The starting design is a 76-residue helical minibinder. Its second helix lies across the strands of a DUF7448 domain-containing protein from Campylobacter, while its first reaches the neighboring loops.

Target sequence: MKITEYGIDLGIVFDNGNVLYDYHEQDCCEHNYADWEQLEKHALNYNFDEETFKIIPNDYGFRFGDKNRTFFIPCYSEQDGYYSDEVTISYVDKDDNVLLEINTKGE

Starting binder: SRILAPEERRAILRAGLRELEEAIAEARRRGVEYETLRKAYLRFRRLAIPAYKDGRVEALEAVRRELDRLIAELRQ

Predicted structure:
């Protein structure tokens, strides 16, 4: 599967209808998010192996890819330090079933 | 059909996402269940990402209409 080309902070749609996106249940005033614009341009031409697709939490972000290659997306938490810094990364199919989900932290 | 500059598309879609986040936060405080909130986020993203790539005013207007519908549903 290949990434749909994009340049926004919303996530990734793959050509099979699968979606990778960030989510945070906001308590009040924090803004926790993944910076999808940091995606390496080489990822746009990479053909991901669907059967080995994975998401790996990493310090202040996550990696996603397959058994052969992964790409890093940094995460951030804009707050005064009183709220959760958690960012949820979800991978869903075309019918919105959750295939993979992880939690990471925003810096 | 007029094609918007990437910066204009991004500004429109980021503003839409922030509106949706506010409506979701309000719905969460009223006790709306997690799956309903998550699905609203996902529906917006499924429309917004292709509309960003498309760039036509009509594509972004379609996202605006769906956003208004999602917010209205969350506020019921």
């Amino acid at each position: 599967m290949k990434i749909t080309e994009y340049g926004i902070d919303l996530g990734i749609v793959f050509d099979n209808g699968n979606v990778l996106y960030d989510y945070h249940e906001q308590d009040c005033c924090e803004h926790n998010y993944a910076d999808w614009e940091q995606l390496e341009k080489h990822a746009l031409n990479y053909n991901f192996d669907e059967e080995t697709f994975k998401i790996i939490p990493n310090d202040y972000g996550f990696r996603f890819g397959d058994k052969n290659r992964t790409f890093f997306i940094p995460c951030y938490s804009e707050q005064d330090g009183y709220y959760s810094d958690e960012v949820t990364i979800s991978y869903v199919d075309k019918d919105d079933n959750v295939l993979l989900e992880i939690n990471t932290k925003g810096e | 059909s007029r094609i918007l500059a990437p910066e204009e598309r991004r500004a429109i879609l980021r503003a839409g996402l922030r509106e949706l986040e506010e409506a979701i936060a309000e719905a969460r405080r009223r006790g709306v269940e997690y799956e309903t909130l998550r699905k609203a986020y996902l529906r917006f993203r499924r429309l917004a990402i292709p509309a960003y790539k498309d760039g036509r005013v009509e594509a972004l207007e379609a996202v605006r209409r769906e956003l208004d519908r999602l917010i209205a549903e969350l506020r019921q």

Every structure and binding outcome here is computed, not measured.

The binder's Leu42 and Ile49 rest on largely hydrophobic patches, and several of its arginines pair with target acids. Each step mutates the reference, meaning the best design so far.

## Step 1: Arg18 to Thr, Tyr34 to His

Binder Arg18 grazes target His31, and Tyr34 lies against target Tyr23 and Glu25. What do these mutations do to predicted engagement?

Probably little, so the reference stays. Thr18 has no lasting contact, while His34 keeps both neighbors and hydrogen-bonds to Glu25, apparently an adequate substitute ring.

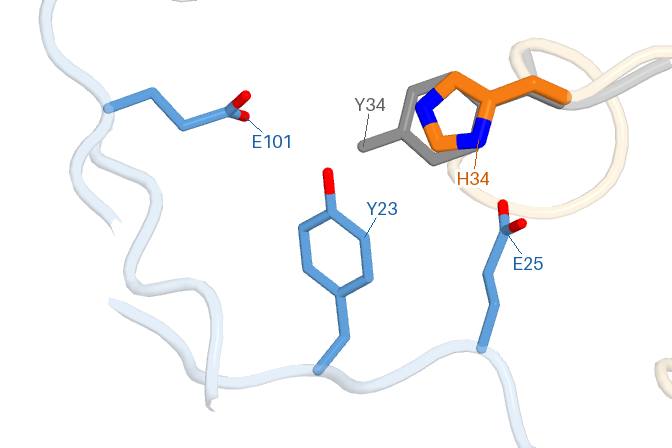
Tyr34 to His, with the old side chain gray, the new one orange, and target Tyr23, Glu25 and Glu101 blue. Each close-up shows one of several predicted models, with close polar atoms joined by dashes; a bond that most other predictions lack is treated as absent in the text.

## Step 2: Glu21 to Arg, Arg28 to Glu, Arg46 to Val

Binder Glu21 brushes target Gln26 and His31, and Arg28 pairs with target Glu25 and Asp27. Binder Arg46 pairs with target Asp96 and hydrogen-bonds to the backbone at Gly17 and Asp93. Which way does predicted binding move?

Downward, and the binder's placement becomes uncertain. Removing two arginines from acidic surroundings is a plausible cause.

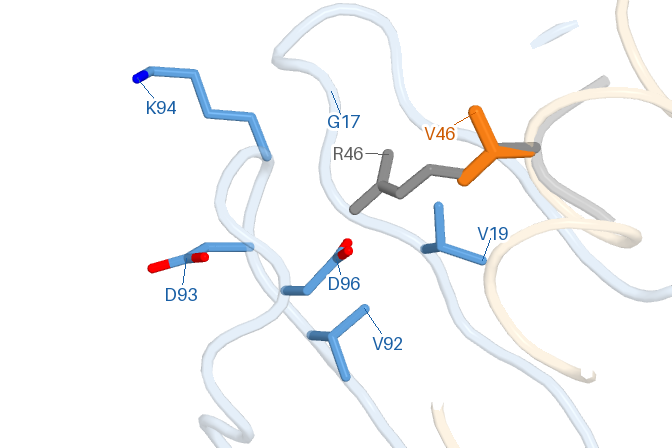
Arg46 to Val, overlaid on the earlier pose, near target Gly17, Asp93 and Asp96.

## Step 3: Arg18 to Tyr, Arg46 to Asn, Ile49 to Gln

Both arginines change again, along with binder Ile49, which covers target Leu10 through Val13. Tighter or looser?

Much looser, the prediction says, with no reliable pose. Asparagine probably lacks Arg46's reach and glutamine may suit the hydrophobic patch poorly, but their effects cannot be separated.

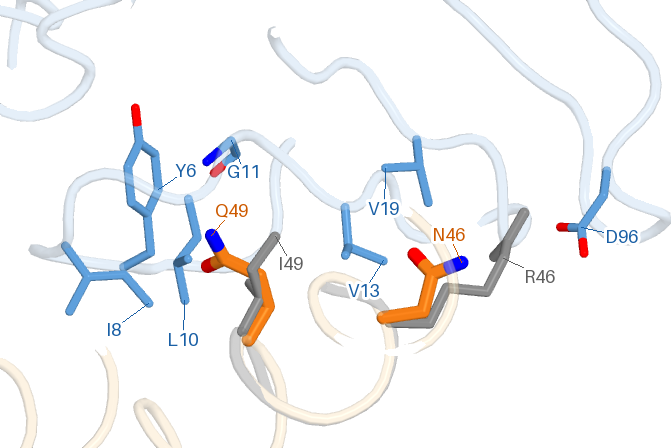
Ile49 to Gln and Arg46 to Asn, overlaid on the earlier pose, near target Leu10, Val13 and Asp96.

## Step 4: Tyr34 to Glu, Tyr52 to Val

Binder Tyr34 touches target Tyr23 and Glu25, and Tyr52 leans on target Ile8. Is this variant a worse binder?

No, it is predicted to bind better and becomes the reference. Val52 keeps the Ile8 contact, and Glu34 hydrogen-bonds to Tyr23. Binder Arg38 now engages target Tyr23, Ser90 and Glu101. These gains may outweigh Glu34's closeness to negative Glu25 and binder Arg28's lost salt bridge to target Asp27.

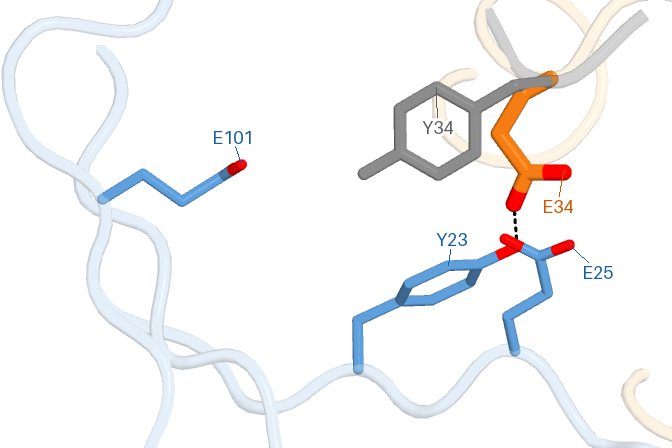
Tyr34 to Glu beside target Tyr23, Glu25 and Glu101.

## Step 5: Arg46 to Met

Binder Arg46 still links target Gly17, Asp93 and Asp96. Does methionine improve on the reference?

No, predicted binding declines sharply and the pose is unresolved. Methionine is long but has neither charge nor hydrogen-bond donors, so this lone mutation suggests the polar tip matters.

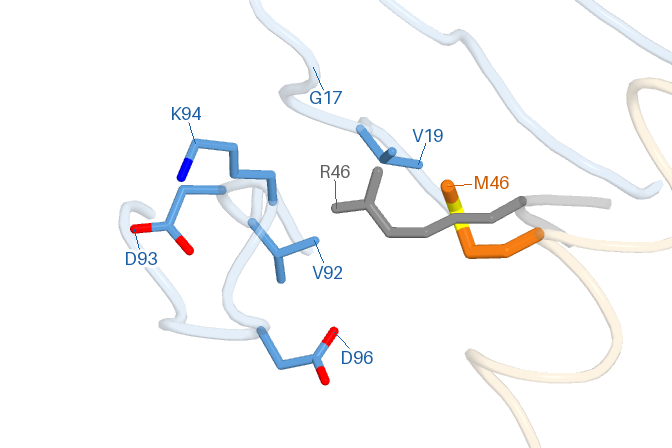
Arg46 to Met near target Gly17, Asp93 and Asp96.

## Step 6: Arg10 to His

Binder Arg10 touches target Ile8 and pairs with target Glu37. What should histidine mean for engagement?

Essentially no change is predicted, and the reference stands. His10 keeps Ile8 but loses the salt bridge, while binder Lys53 gains a backbone hydrogen bond to target Thr4. The bridge seems dispensable.

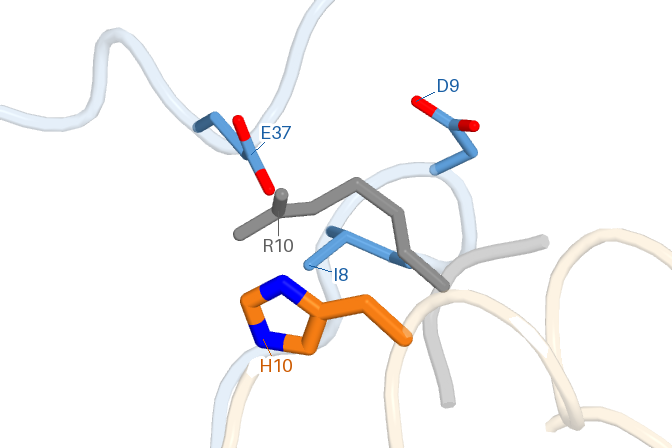
Arg10 to His near target Ile8, Asp9 and Glu37.

## Step 7: Glu21 to Leu, Ile49 to Leu

Binder Glu21 skims target His31, while Ile49 nestles against target Glu5, Leu10, Gly11 and Val13. Where does modeled binding go?

Down. Leu21 has no steady partner, and Leu49 trades target Glu5 for Tyr6. The patch may prefer isoleucine's branching, though either mutation could be responsible.

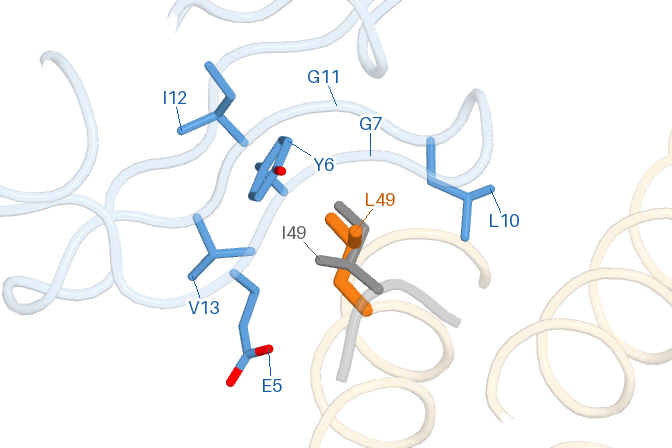
Ile49 to Leu among target Glu5, Tyr6, Leu10 and Val13.

## Step 8: Leu17 to Asn, Arg46 to Glu, Ile49 to Phe

Binder Leu17 lightly touches target Asp9 and Leu10, Arg46 pairs with target Asp96, and Ile49 covers the Leu10 patch. Does the grip tighten or loosen?

It is predicted to loosen greatly, leaving no trustworthy pose. Glutamate could repel Asp96, and phenylalanine could crowd the patch.

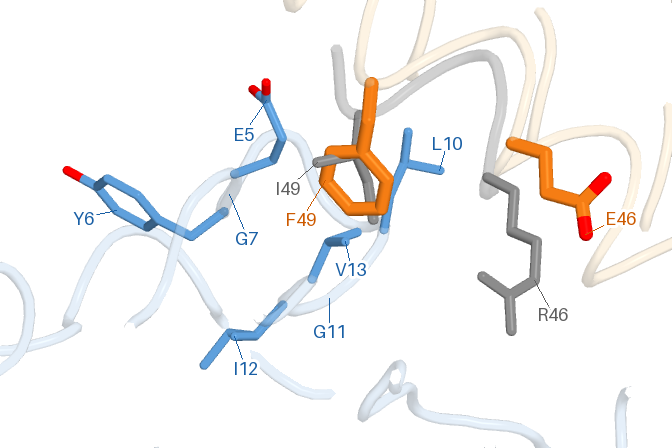
Ile49 to Phe and Arg46 to Glu, with target Leu10, Gly11 and Val13.

## Step 9: Glu7 to Ala, Pro50 to Ser, Ala72 to Glu

None of these binder residues consistently contacts the target. Does the binder get worse?

No, it is expected to bind about the same, and the mutations are not kept. The replacements also stay clear of the target, which likely explains the tolerance.

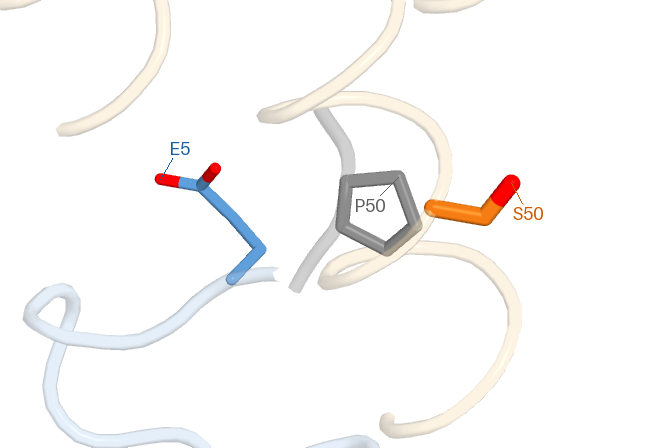
Pro50 to Ser near target Glu5.

## Step 10: Ala48 to Met, Val52 to Ala, Lys53 to Leu

Binder Ala48 meets target Leu10, Val52 meets target Ile8, and Lys53 grazes target Thr4 and Glu5. Does binding improve?

No, it is predicted to decline. Met48 keeps Leu10 and Leu53 rests on Glu5, but Ala52 loses Ile8, and binder Glu34 loses its packing against target Tyr23. Those losses may explain the drop.

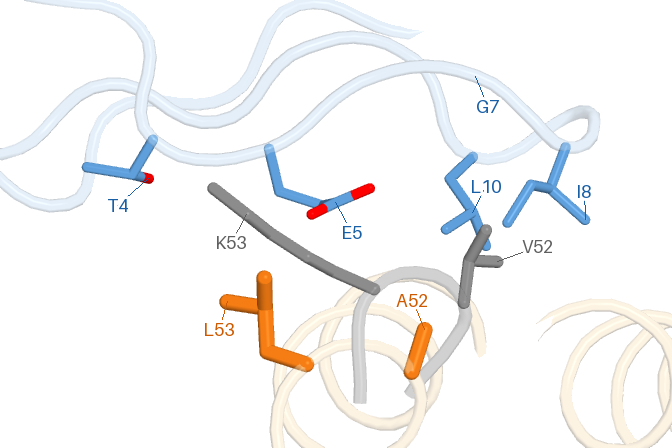
Val52 to Ala and Lys53 to Leu near target Glu5, Ile8 and Leu10.

## Step 11: Leu42 to Met

Binder Leu42 sits among target Val19, Tyr21, Val92 and Asp96. What follows for predicted engagement?

It is much weaker, with no dependable placement. Methionine is also hydrophobic, so this pocket appears to select for shape.

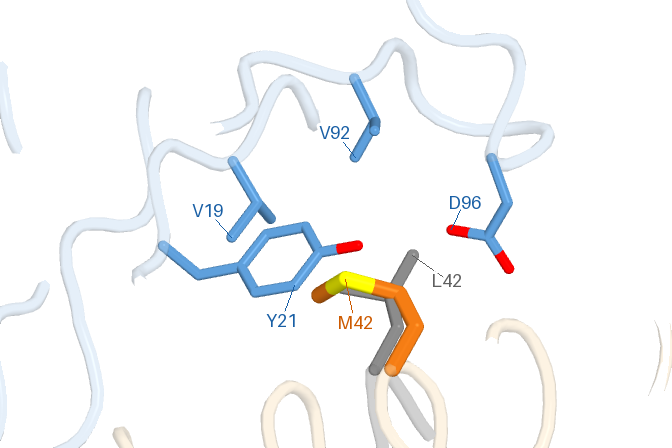
Leu42 to Met among target Val19, Tyr21, Val92 and Asp96.

## Step 12: Arg18 to Leu, Leu42 to Tyr, Val52 to Phe

In the reference, Arg18 hydrogen-bonds to target His31, Leu42 fills that same pocket, and Val52 touches target Ile8. Which direction does computed binding take?

Steeply downward, and the pose is uncertain. Since even methionine fares badly at position 42, bulky tyrosine is a likely contributor.

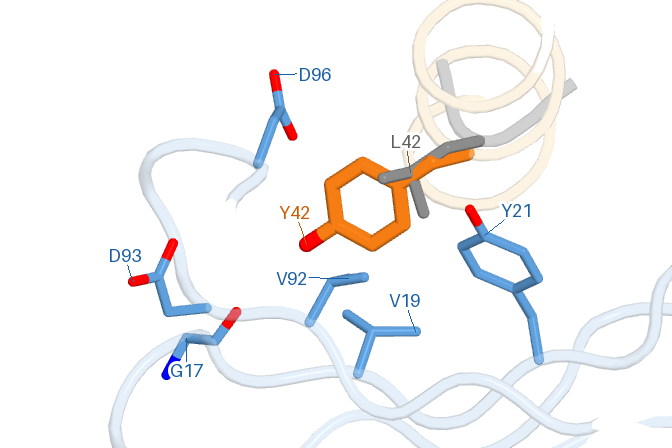
Leu42 to Tyr among target Val19, Tyr21 and Val92.

## Step 13: Leu37 to Phe, Arg45 to Ala

Binder Leu37 brushes target Tyr23. Binder Arg45 lies along target Tyr21, pairs with Asp22 and hydrogen-bonds to the backbone at Leu10 and Asp22. Tighter or looser?

Neither, by prediction, so the reference holds. Phe37 remains marginal and Ala45 retains only a contact with Leu10. The contacts do not explain why so much loss costs so little.

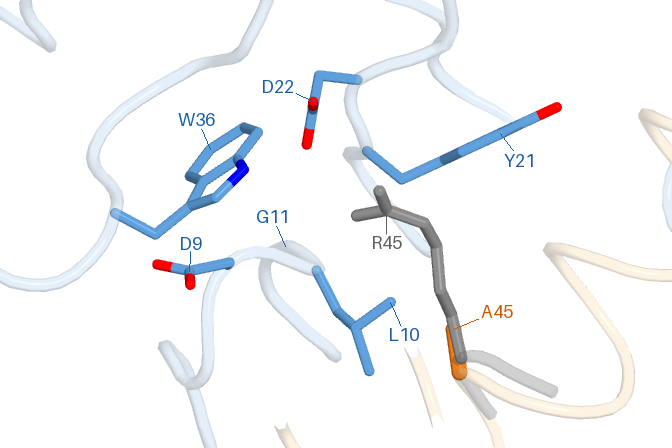
Arg45 to Ala near target Leu10, Tyr21 and Asp22.

## Step 14: Ile49 to Thr

Binder Ile49, seated on target Leu10, Gly11 and Val13, now changes alone. Is the result a worse binder?

Yes, it is predicted to bind worse, and its position is unclear. Threonine branches like isoleucine but is smaller and polar, so hydrophobic bulk probably counts.

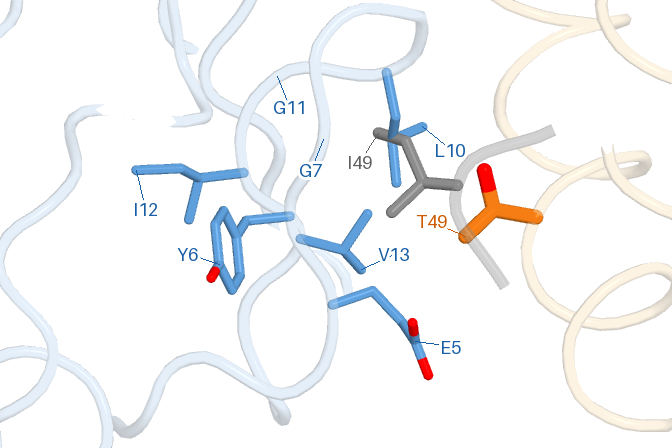
Ile49 to Thr beside target Leu10, Gly11 and Val13.

## Step 15: Arg38 to Tyr

Binder Arg38 hydrogen-bonds to target Tyr21 and Ser90, touches Tyr23 and pairs with Glu101. Is tyrosine an improvement?

No, modeled binding falls a long way, without a settled pose. A rigid, neutral ring presumably cannot reproduce that network.

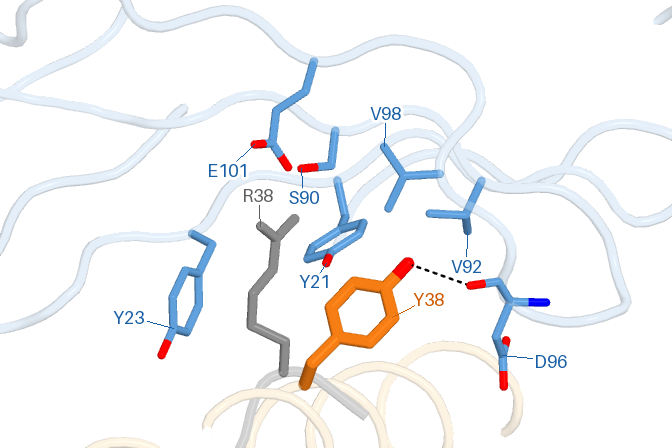
Arg38 to Tyr near target Tyr21, Tyr23, Ser90 and Glu101.

## Step 16: Glu34 to Tyr, Arg45 to Lys, Val52 to Met

Binder Glu34 sits by target Tyr23 and Glu25, Arg45 holds target Leu10 and Asp22, and Val52 touches target Ile8. How should engagement respond?

It is predicted to strengthen, and all three mutations carry forward. The restored Tyr34 hydrogen-bonds to target Glu101, Lys45 preserves arginine's contacts, and Met52 has no stable partner. Binder Glu21 and Ile24 reach target Gln26, while Arg38 releases target Ser90 and Glu101. Relieving repulsion near Glu25 may help, but Glu34 belonged to a favorable pair in step 4, so the credit is uncertain.

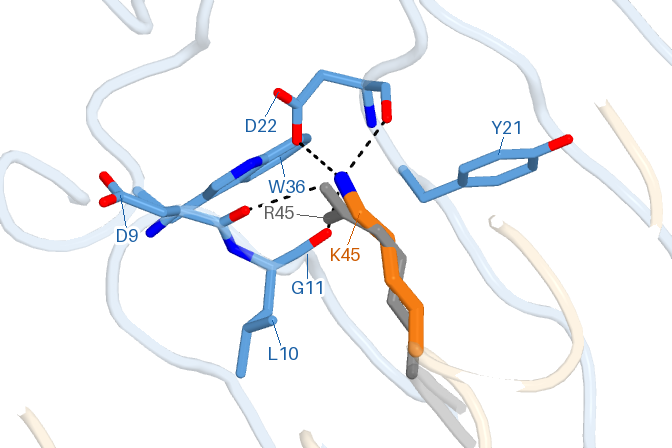
Arg45 to Lys near target Leu10, Tyr21 and Asp22.

## Step 17: Tyr41 to Arg

Binder Tyr41 rests against target Tyr23. Which way does predicted binding shift?

Upward, making this the reference. Arg41 keeps Tyr23, adds target Tyr21 and forms a salt bridge with target Glu25. Although the Glu21 and Ile24 contacts just gained disappear, arginine seems well suited here, offering a long stem to the rings and a charge to the acid.

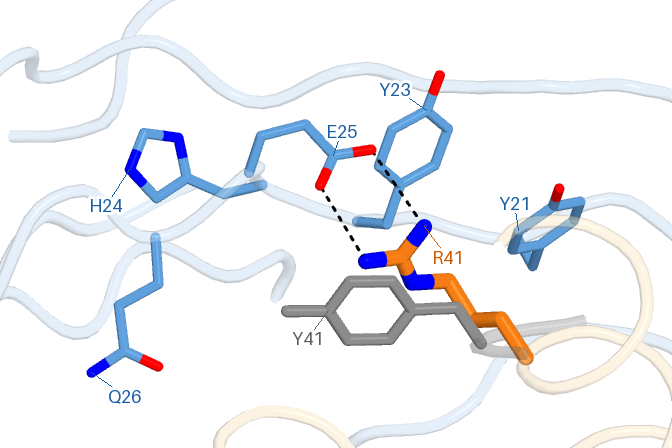
Tyr41 to Arg beside target Tyr21, Tyr23 and Glu25.

## Step 18: Arg38 to Glu, Lys53 to Met

Binder Arg38 now touches target Val98 and hydrogen-bonds to Asp96's backbone, while Lys53 skims target Thr4 and Glu5. Is binding tighter or looser?

Looser, according to the prediction. Met53 rests on Glu5, and Glu38 engages target Tyr21 and Tyr23 but approaches Glu101. Charge repulsion is a plausible cause, though not isolated here.

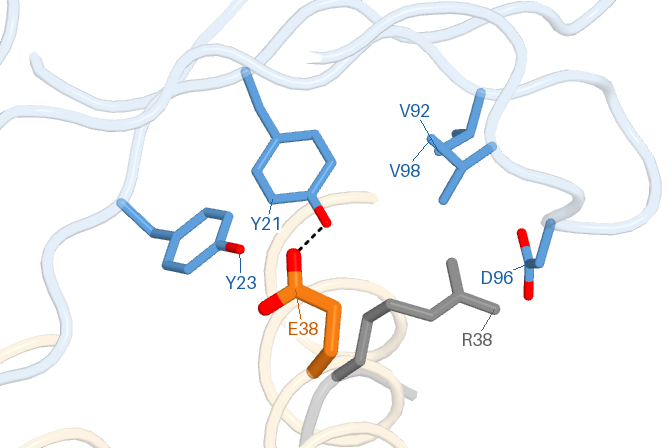
Arg38 to Glu near target Tyr21, Tyr23, Asp96 and Val98.

## What this target wants

The best design comes from step 17, with a confidently modeled interface and far better predicted binding than the start. Its net mutations are Tyr41 to Arg, Arg45 to Lys and Tyr52 to Met.

Final binder: SRILAPEERRAILRAGLRELEEAIAEARRRGVEYETLRKARLRFKRLAIPAMKDGRVEALEAVRRELDRLIAELRQ

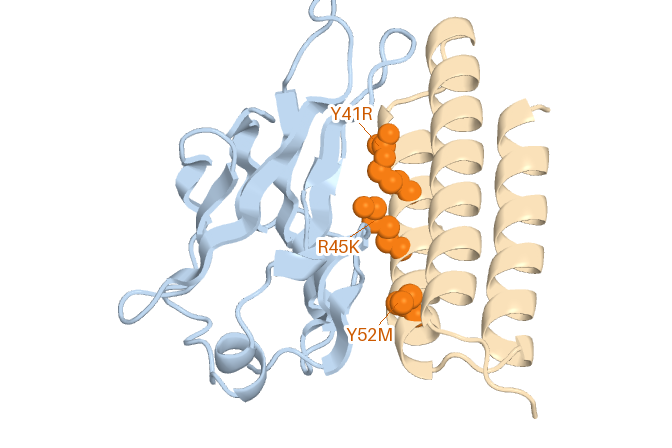
The final complex, with the target pale blue, the binder pale orange and side chains that differ from the start as orange spheres.

The predictions favor two closely fitted hydrophobic residues on the binder's second helix: Leu42 against target Tyr21 and Val92, and Ile49 against target Leu10, Gly11 and Val13. Around them they favor long, positive side chains: Arg46 for target Asp96 and nearby backbone, Arg41 for target Tyr21, Tyr23 and Glu25, and Arg38 near target Val98.

Binder positions 10, 34 and 45 look more forgiving, as do those away from the interface. The predictions argue against reshaping Leu42, making Ile49 smaller and polar, or replacing Arg38 or Arg46 with neutral or acidic residues.